Design review of a minibinder against a Dyella solisilvae type 1 fimbrial protein

Target, the type 1 fimbrial protein (possibly a single domain): MALDLPGVVRDSLVITSAAIVPRACTTPNVVVRLGKHMQSEFMGEGYTTAAVRFQIDLNNCPAGMTSIAYRIDAATTVLDATQSVVALDGSSSATGVGVQLLDGSGTTSFPLGRAVNFEGYDPHAGGSYSIPLKARYYQTGSSVGVGPANTSMTFTMIYE

Starting binder: DEFNISDYEELEKLLEKNPKLKSMFMDNMKNFLKAKKELGDEASKDLIIQYGNLFFQDEDLDEEDLEKFMKLFQKFKKSLQ

In silico complex, binder last:
Amino acid sequence: MALDLPGVVRDSLVITSAAIVPRACTTPNVVVRLGKHMQSEFMGEGYTTAAVRFQIDLNNCPAGMTSIAYRIDAATTVLDATQSVVALDGSSSATGVGVQLLDGSGTTSFPLGRAVNFEGYDPHAGGSYSIPLKARYYQTGSSVGVGPANTSMTFTMIYE
Amino acid sequence: DEFNISDYEELEKLLEKNPKLKSMFMDNMKNFLKAKKELGDEASKDLIIQYGNLFFQDEDLDEEDLEKFMKLFQKFKKSLQ
Repeated sequence: MALDLPGVVRDSLVITSAAIVPRACTTPNVVVRLGKHMQSEFMGEGYTTAAVRFQIDLNNCPAGMTSIAYRIDAATTVLDATQSVVALDGSSSATGVGVQLLDGSGTTSFPLGRAVNFEGYDPHAGGSYSIPLKARYYQTGSSVGVGPANTSMTFTMIYE
Repeated sequence: DEFNISDYEELEKLLEKNPKLKSMFMDNMKNFLKAKKELGDEASKDLIIQYGNLFFQDEDLDEEDLEKFMKLFQKFKKSLQ
């Protein structure tokens, strides 16, 4: 009947260590609405519209990672690398304007193509965080041509 | 979660309907594939790499279409990793 004693080997030594691979944060795509602006607003080359605040969310980050870094790249031609101004996309017909990426304060351009460490990560607790940023239209020509004015960028998260 | 035939059909229909979404897809897919190749060759076994998108728009897109696009686009990119 029952069976459980001598001569029954049901104990196979199984390597039970699952490698606990650190999980990443969840980082949704972001839509930034820069708004419609009248051609007459643009006062000349170098003019900028009001900066729009947005953020990249780092949701449910696990504890135990060494670092979080990120890099933002243009998906279009970079018009001014020092000021982080990029061209509008192929669905756009506006001219003489690009999009400028700024840090969260809005006082400094945010570098494109260069990895930046995220300083707010707590490796002991993990958690949810945000990377604050701003963006605006930047006038690149002496005049602005009317039309749709859209663009995009990619961000790459690197977890160690 | 594989990107199945139904997903392909839904994405194609959405992109044909929406020129702005089509541009978002095309520009970012090329950039994504370049980044994946570049970082995939350099990644150590101790690194996890994720790709995301920032879309800058002059006016609102239809919220239902945009939400559908975002889900499909992310799913499509995952299927290539």

All structures and outcomes here are computed, and none comes from an experiment.

1. P19A/F55I. Binder P19, in helix 2, only grazes target S91, while F55, on the binder's strand, rests against target N29, V31 and S152. The variant comes out far behind the starting design in the prediction. A19 makes no lasting contact, and I55 keeps the backbone pairing but its side chain reaches only target V31. Losing the broad ring may be costly, though the proline swap could also contribute.

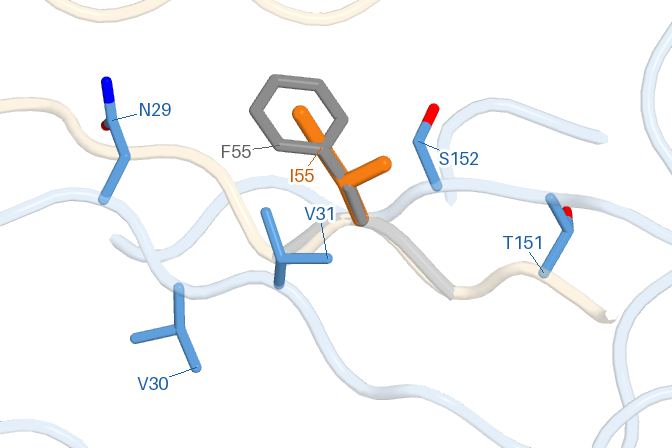
F55I near target N29, V31 and S152, with the old side chain in gray, the new one in orange and target residues in blue. Only one of the repeated predictions is pictured each time, with dashes for its possible hydrogen bonds; the description keeps to bonds found in a majority of the models.

2. E59T/E63G. E59, in the loop after the strand, brushes target K36, and E63, in helix 3, forms a salt bridge with target R33. The prediction puts this variant far behind. It has no reliable placement on the target, so new contacts cannot be read. Removing acids near basic target residues could weaken the attraction, and glycine may also loosen the helix.

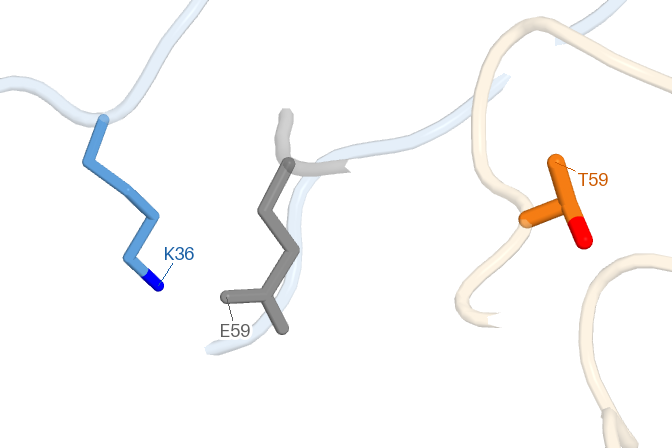
E59T beside target K36, overlaid on the earlier design's pose.

3. Q74D. Q74, in helix 3, makes only marginal contact with target N29. This variant comes out ahead in the prediction and becomes the best design so far. D74 hydrogen-bonds to target N29, suggesting that the short carboxylate is well placed to meet that amide. The gain comes even though binder D58 loses its salt bridge with target K36.

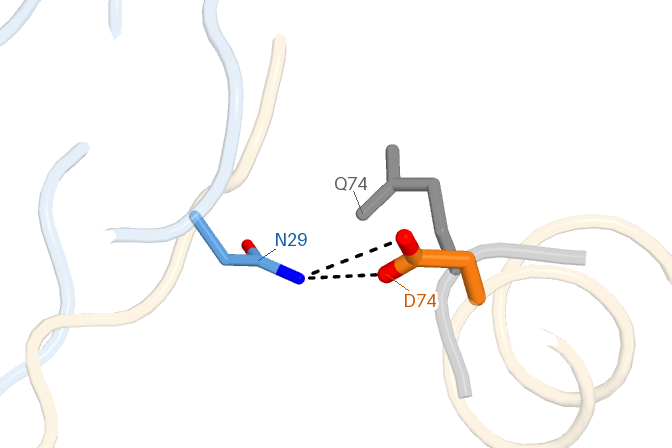
Q74D beside target N29.

4. L47K/D58N. L47, just before the strand, lies against target I158 and E160. D58, just after it, hydrogen-bonds with the backbone of target G35, K36 and A149, and with N150. The pair lands far behind the best design so far. K47 keeps the same neighbors, but N58 leaves target G35 and K36 for Y137, G147 and P148. That shift makes D58N the likelier cause, although it is not isolated.

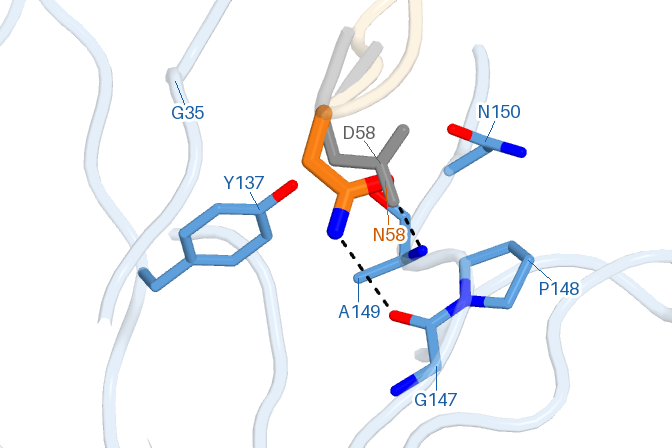
D58N among target G35, Y137, P148 and A149.

5. L39Y/Q57M. L39, in helix 2, skims target T156. Q57, at the strand's end, pairs its backbone with target V32 and L34 and touches N150. The variant comes out level in the prediction and is not kept. Y39 hydrogen-bonds to target R71 and covers T156 and I158, while M57 trades target N150 for V31. The swaps may offset each other, or both may matter little.

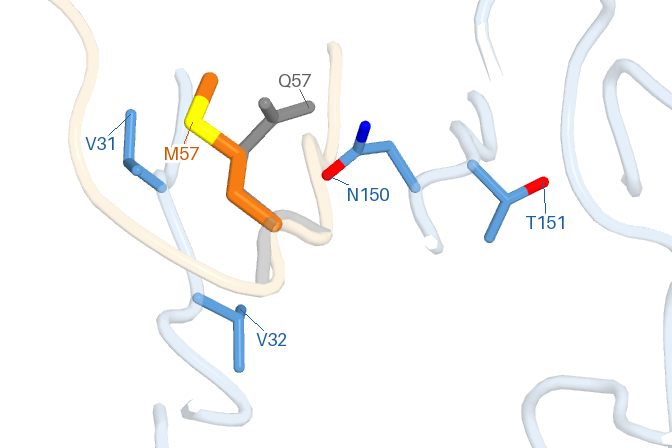
Q57M near target V31, V32 and N150.

6. L54I. From the middle of the strand, L54 reaches into a hydrophobic pocket of target V30, F54, I56, I72, M153 and F155. In the prediction, the swap falls behind. Isoleucine preserves the backbone pairing but no longer reaches target I56. It branches closer to the backbone than leucine, so it probably fills the pocket less well despite having the same volume.

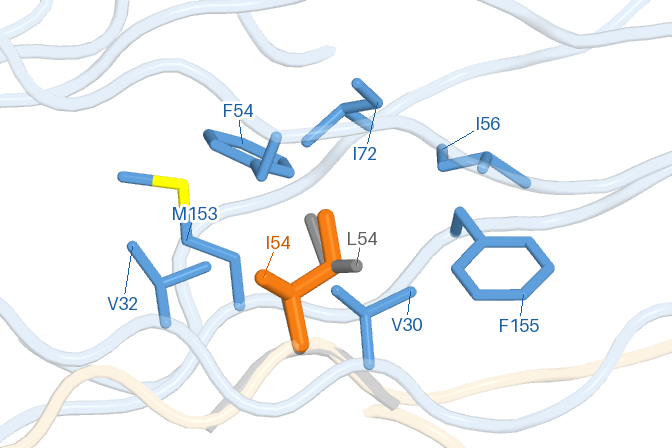
L54I among target V30, F54, I56, I72, M153 and F155.

7. P19K/N31L. Both positions are in helix 2, where P19 grazes target S91 and N31 hydrogen-bonds to target T154 and the backbone of A74. This variant comes out behind. K19 stays peripheral, and L31 sits against target D73, A75 and T154 without those hydrogen bonds. A nonpolar side chain plausibly suits this polar spot less well, though P19K may share the cost.

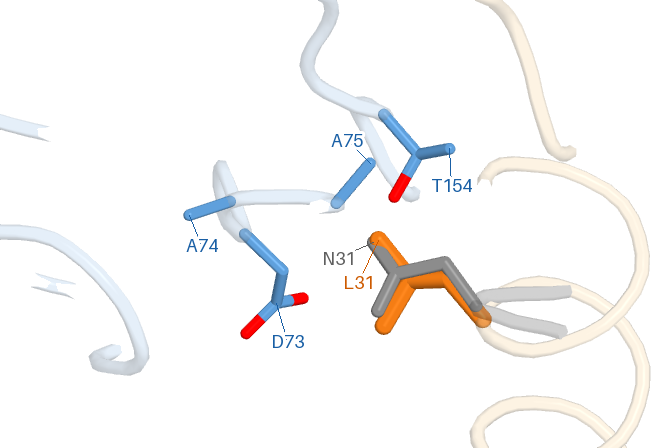
N31L near target D73, A74, A75 and T154.

8. Q57E. Q57 touches target N150 while its backbone pairs with target V32 and L34. The prediction places the variant behind the best design so far. E57 keeps the pairing, leaves target N150, and gains contact with V31 and a salt bridge with R33. These contacts do not readily explain the setback, but another acid next to binder D58, E59 and D60 may crowd like charges.

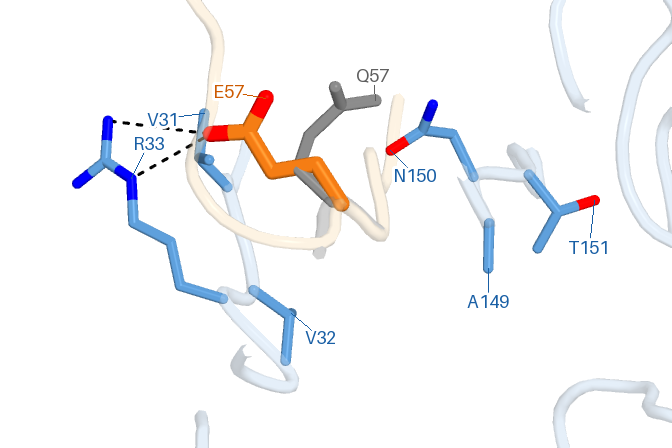
Q57E near target V31, R33 and N150.

9. L47K/F55Y. L47 lies against target I158 and E160, and the F55 ring now rests on target V31. Together the swaps come out ahead in the prediction, and both join D74 in the best design so far. K47 retains its neighbors, while Y55 spans target N29 and V31. Lysine may complement the acidic target E160, and tyrosine offers a ring with a polar tip, but neither can be credited alone. K47 being acceptable here strengthens the suspicion against D58N in variant 4.

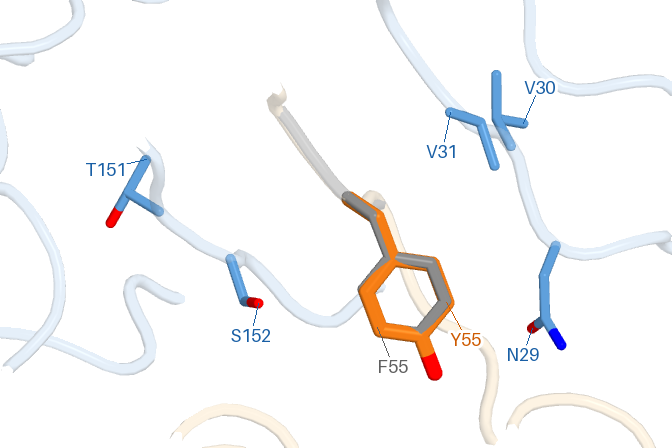
F55Y near target N29, V31 and S152.

10. N53V/L54I. On the strand, N53 bonds through its backbone to target N29 and V30, and L54 occupies the hydrophobic pocket. The result is far behind in the prediction. V53 keeps the backbone bonds, but the I54 side chain misses target I56 and M153, and binder N31 loses its hold on target T154. Adjacent side chains that both branch near the backbone may seat the strand poorly.

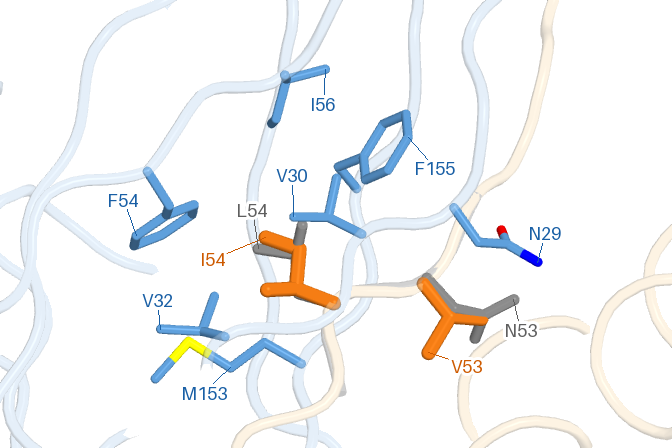
N53V/L54I near target N29, V30, I56 and M153.

11. N53V/D58N. N53 makes its backbone bonds to target N29 and V30, while D58 hydrogen-bonds to target A149 and N150. This combination comes out far behind. V53 shows unchanged contacts, and N58 again moves toward target Y137, G147 and P148, as binder Q57 and E59 lose touch with target N150 and G35. A rearranged loop could be responsible, but valine has now featured in two large setbacks as well.

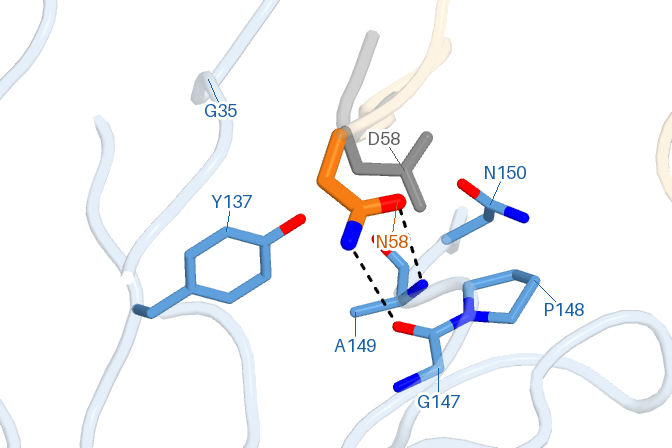
D58N near target Y137, G147, P148 and A149.

12. L54I. L54 fills the same pocket, including target I56, now in a design carrying K47 and Y55. The variant comes out behind in the prediction. I54 again misses target I56, and binder Y55 slips off target V31, despite a new salt bridge from K47 to target E160. The repeat supports a real preference in the predictions for leucine's shape.

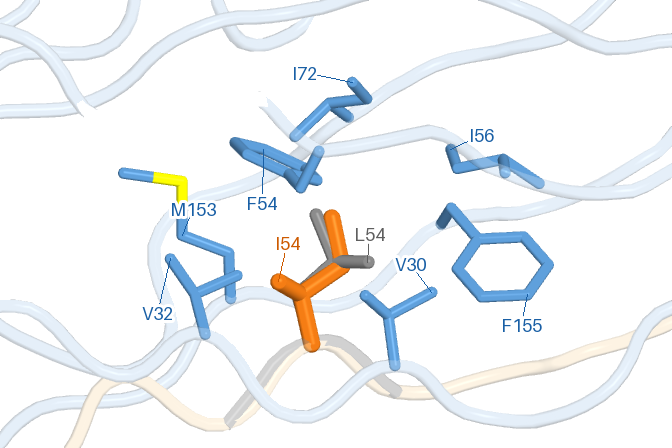
L54I with target V30, I56, I72 and F155.

13. K20V/Q50V. K20, in helix 2, touches target N150. Q50, on the strand, hydrogen-bonds to target T27, Y159 and the backbone of C25. The prediction leaves this pair behind. V20 makes only faint contact, and V50 keeps its backbone pairing with target M157 and its contact with Y159 but cannot make the side-chain bonds. Losing that polar network is the likelier cost, though K20V is not excluded.

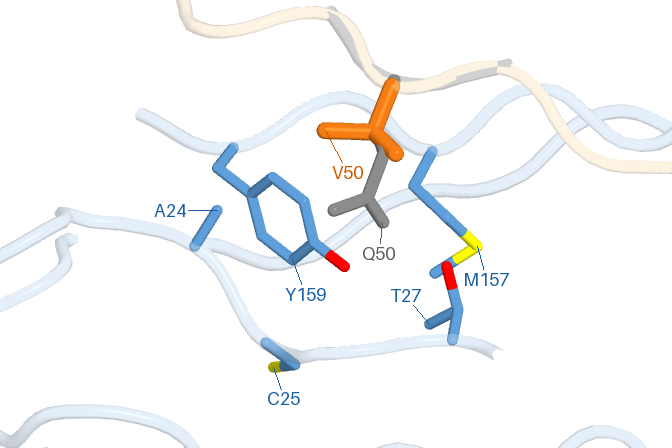
Q50V near target C25, T27, M157 and Y159.

14. D27E. D27, in helix 2, sits at the fringe of target A75, T76, D89 and G90. The swap comes out behind the best design so far. E27 gains a hydrogen bond to the backbone of target G90 but also presses against D89. The longer side chain brings like charges together, which probably outweighs the added bond.

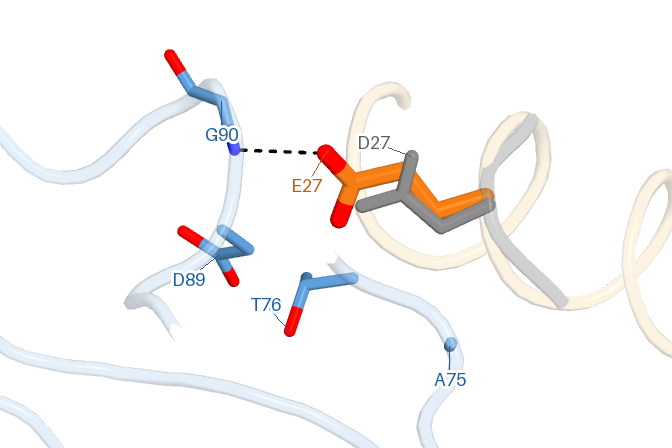
D27E near target A75, T76, D89 and G90.

15. M24Y. M24, also in helix 2, has only light contact with target D89 and S152. The variant draws level in the prediction, and methionine stays. Y24 settles against target S152, while binder Q57 and E59 lose their contacts with target N150 and G35. There seems to be room for a ring here, but no net benefit.

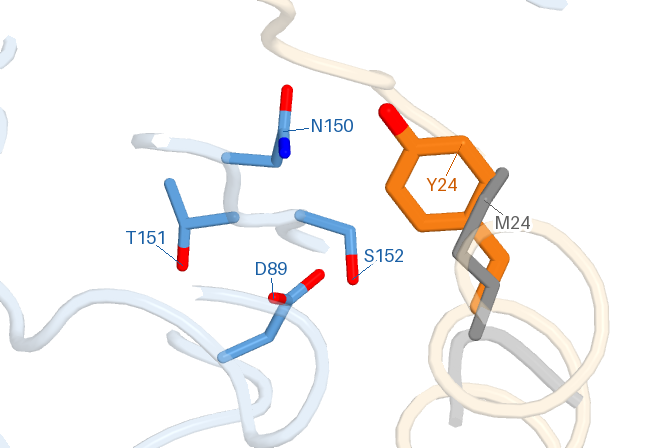
M24Y near target D89 and S152.

16. F56I. F56 points from the strand into a largely hydrophobic site of target V32, L34, F54, V99, A135, T151, S152 and M153. The prediction has this variant about even with the best design so far, which is retained. I56 loses target F54, A135 and S152 but keeps the rest, along with its backbone bond. The remaining hydrophobic contact appears sufficient without an aromatic ring.

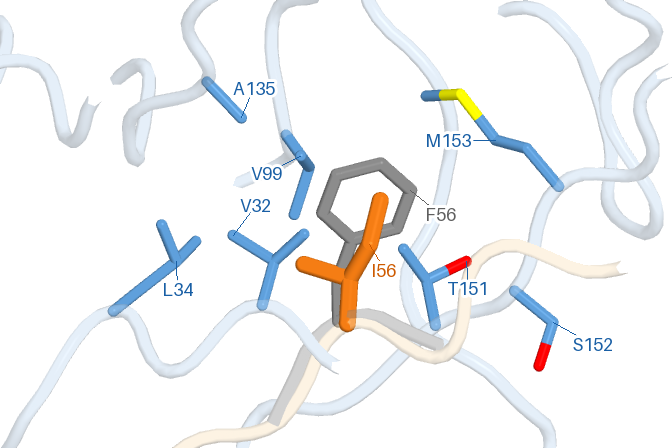
F56I among target V32, L34, V99, A135 and M153.

17. P19G/D74E. P19 grazes target S91, and D74 hydrogen-bonds to target N29. The variant comes out far behind in the prediction. G19 remains marginal, and E74 loses the hydrogen bond. Both glutamate and the original glutamine fail to make it, which suggests that length matters here and charge alone is not enough. Glycine could add to the loss by making helix 2 more flexible.

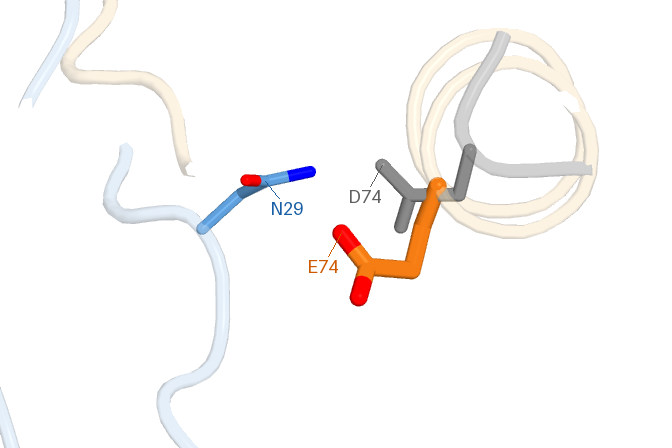
D74E beside target N29.

18. N31L/D58N. N31 hydrogen-bonds to target A74 and T154, and D58 to target A149 and N150. The pair finishes behind in the prediction. L31 touches more of the target, including D73 and M153, but gives up its hydrogen bonds, while N58 again reaches toward target G147 and P148. Both swaps have appeared in earlier setbacks, and their shares cannot be separated.

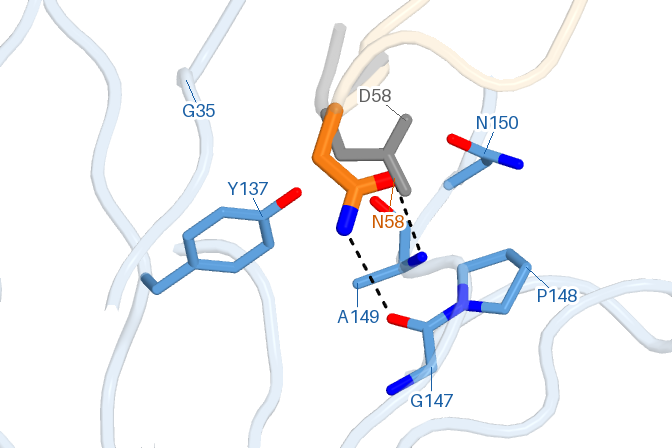
D58N near target G147, P148, A149 and N150.

The best design overall is variant 9, which carries L47K/F55Y/Q74D. It comes out far ahead of the start in the prediction, with a confidently modelled interface.

Final binder: DEFNISDYEELEKLLEKNPKLKSMFMDNMKNFLKAKKELGDEASKDKIIQYGNLYFQDEDLDEEDLEKFMKLFDKFKKSLQ

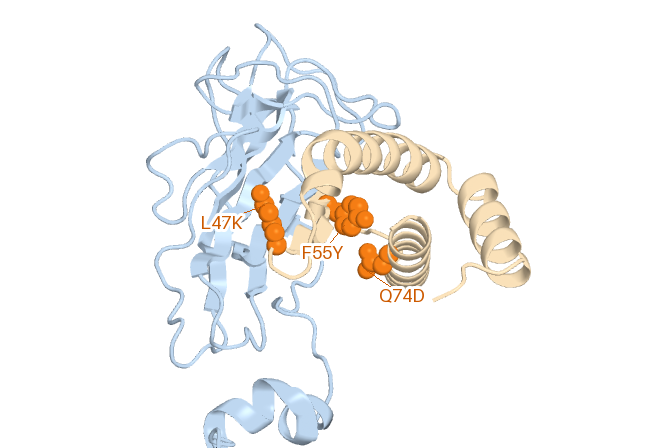
The final complex, with the target in pale blue, the binder in pale orange and side chains that differ from the start as orange spheres.

The predictions favor a binder whose strand, residues 48 to 57, pairs with target V30 to L34 on one side and T151 to Y159 on the other. Along it, they prefer leucine to isoleucine at binder position 54, while position 56 accepts either phenylalanine or isoleucine. From the helices, the clearest gain is aspartate at position 74, facing target N29. Lysine at 47 beside target E160 and tyrosine at 55 over target N29 and V31 are favored as a pair.

Paired swaps give weaker support for keeping the binder's hydrogen-bonding N31, Q50 and D58, its acidic E63 opposite target R33, and N53 and P19, whose contacts say little about their roles. The predictions discourage glutamate at binder position 27, next to target D89, and at 57, despite the salt bridge it makes. Extra contacts alone are a poor guide here, and the favored side chains are those whose length and shape fit the site while preserving its hydrogen bonds.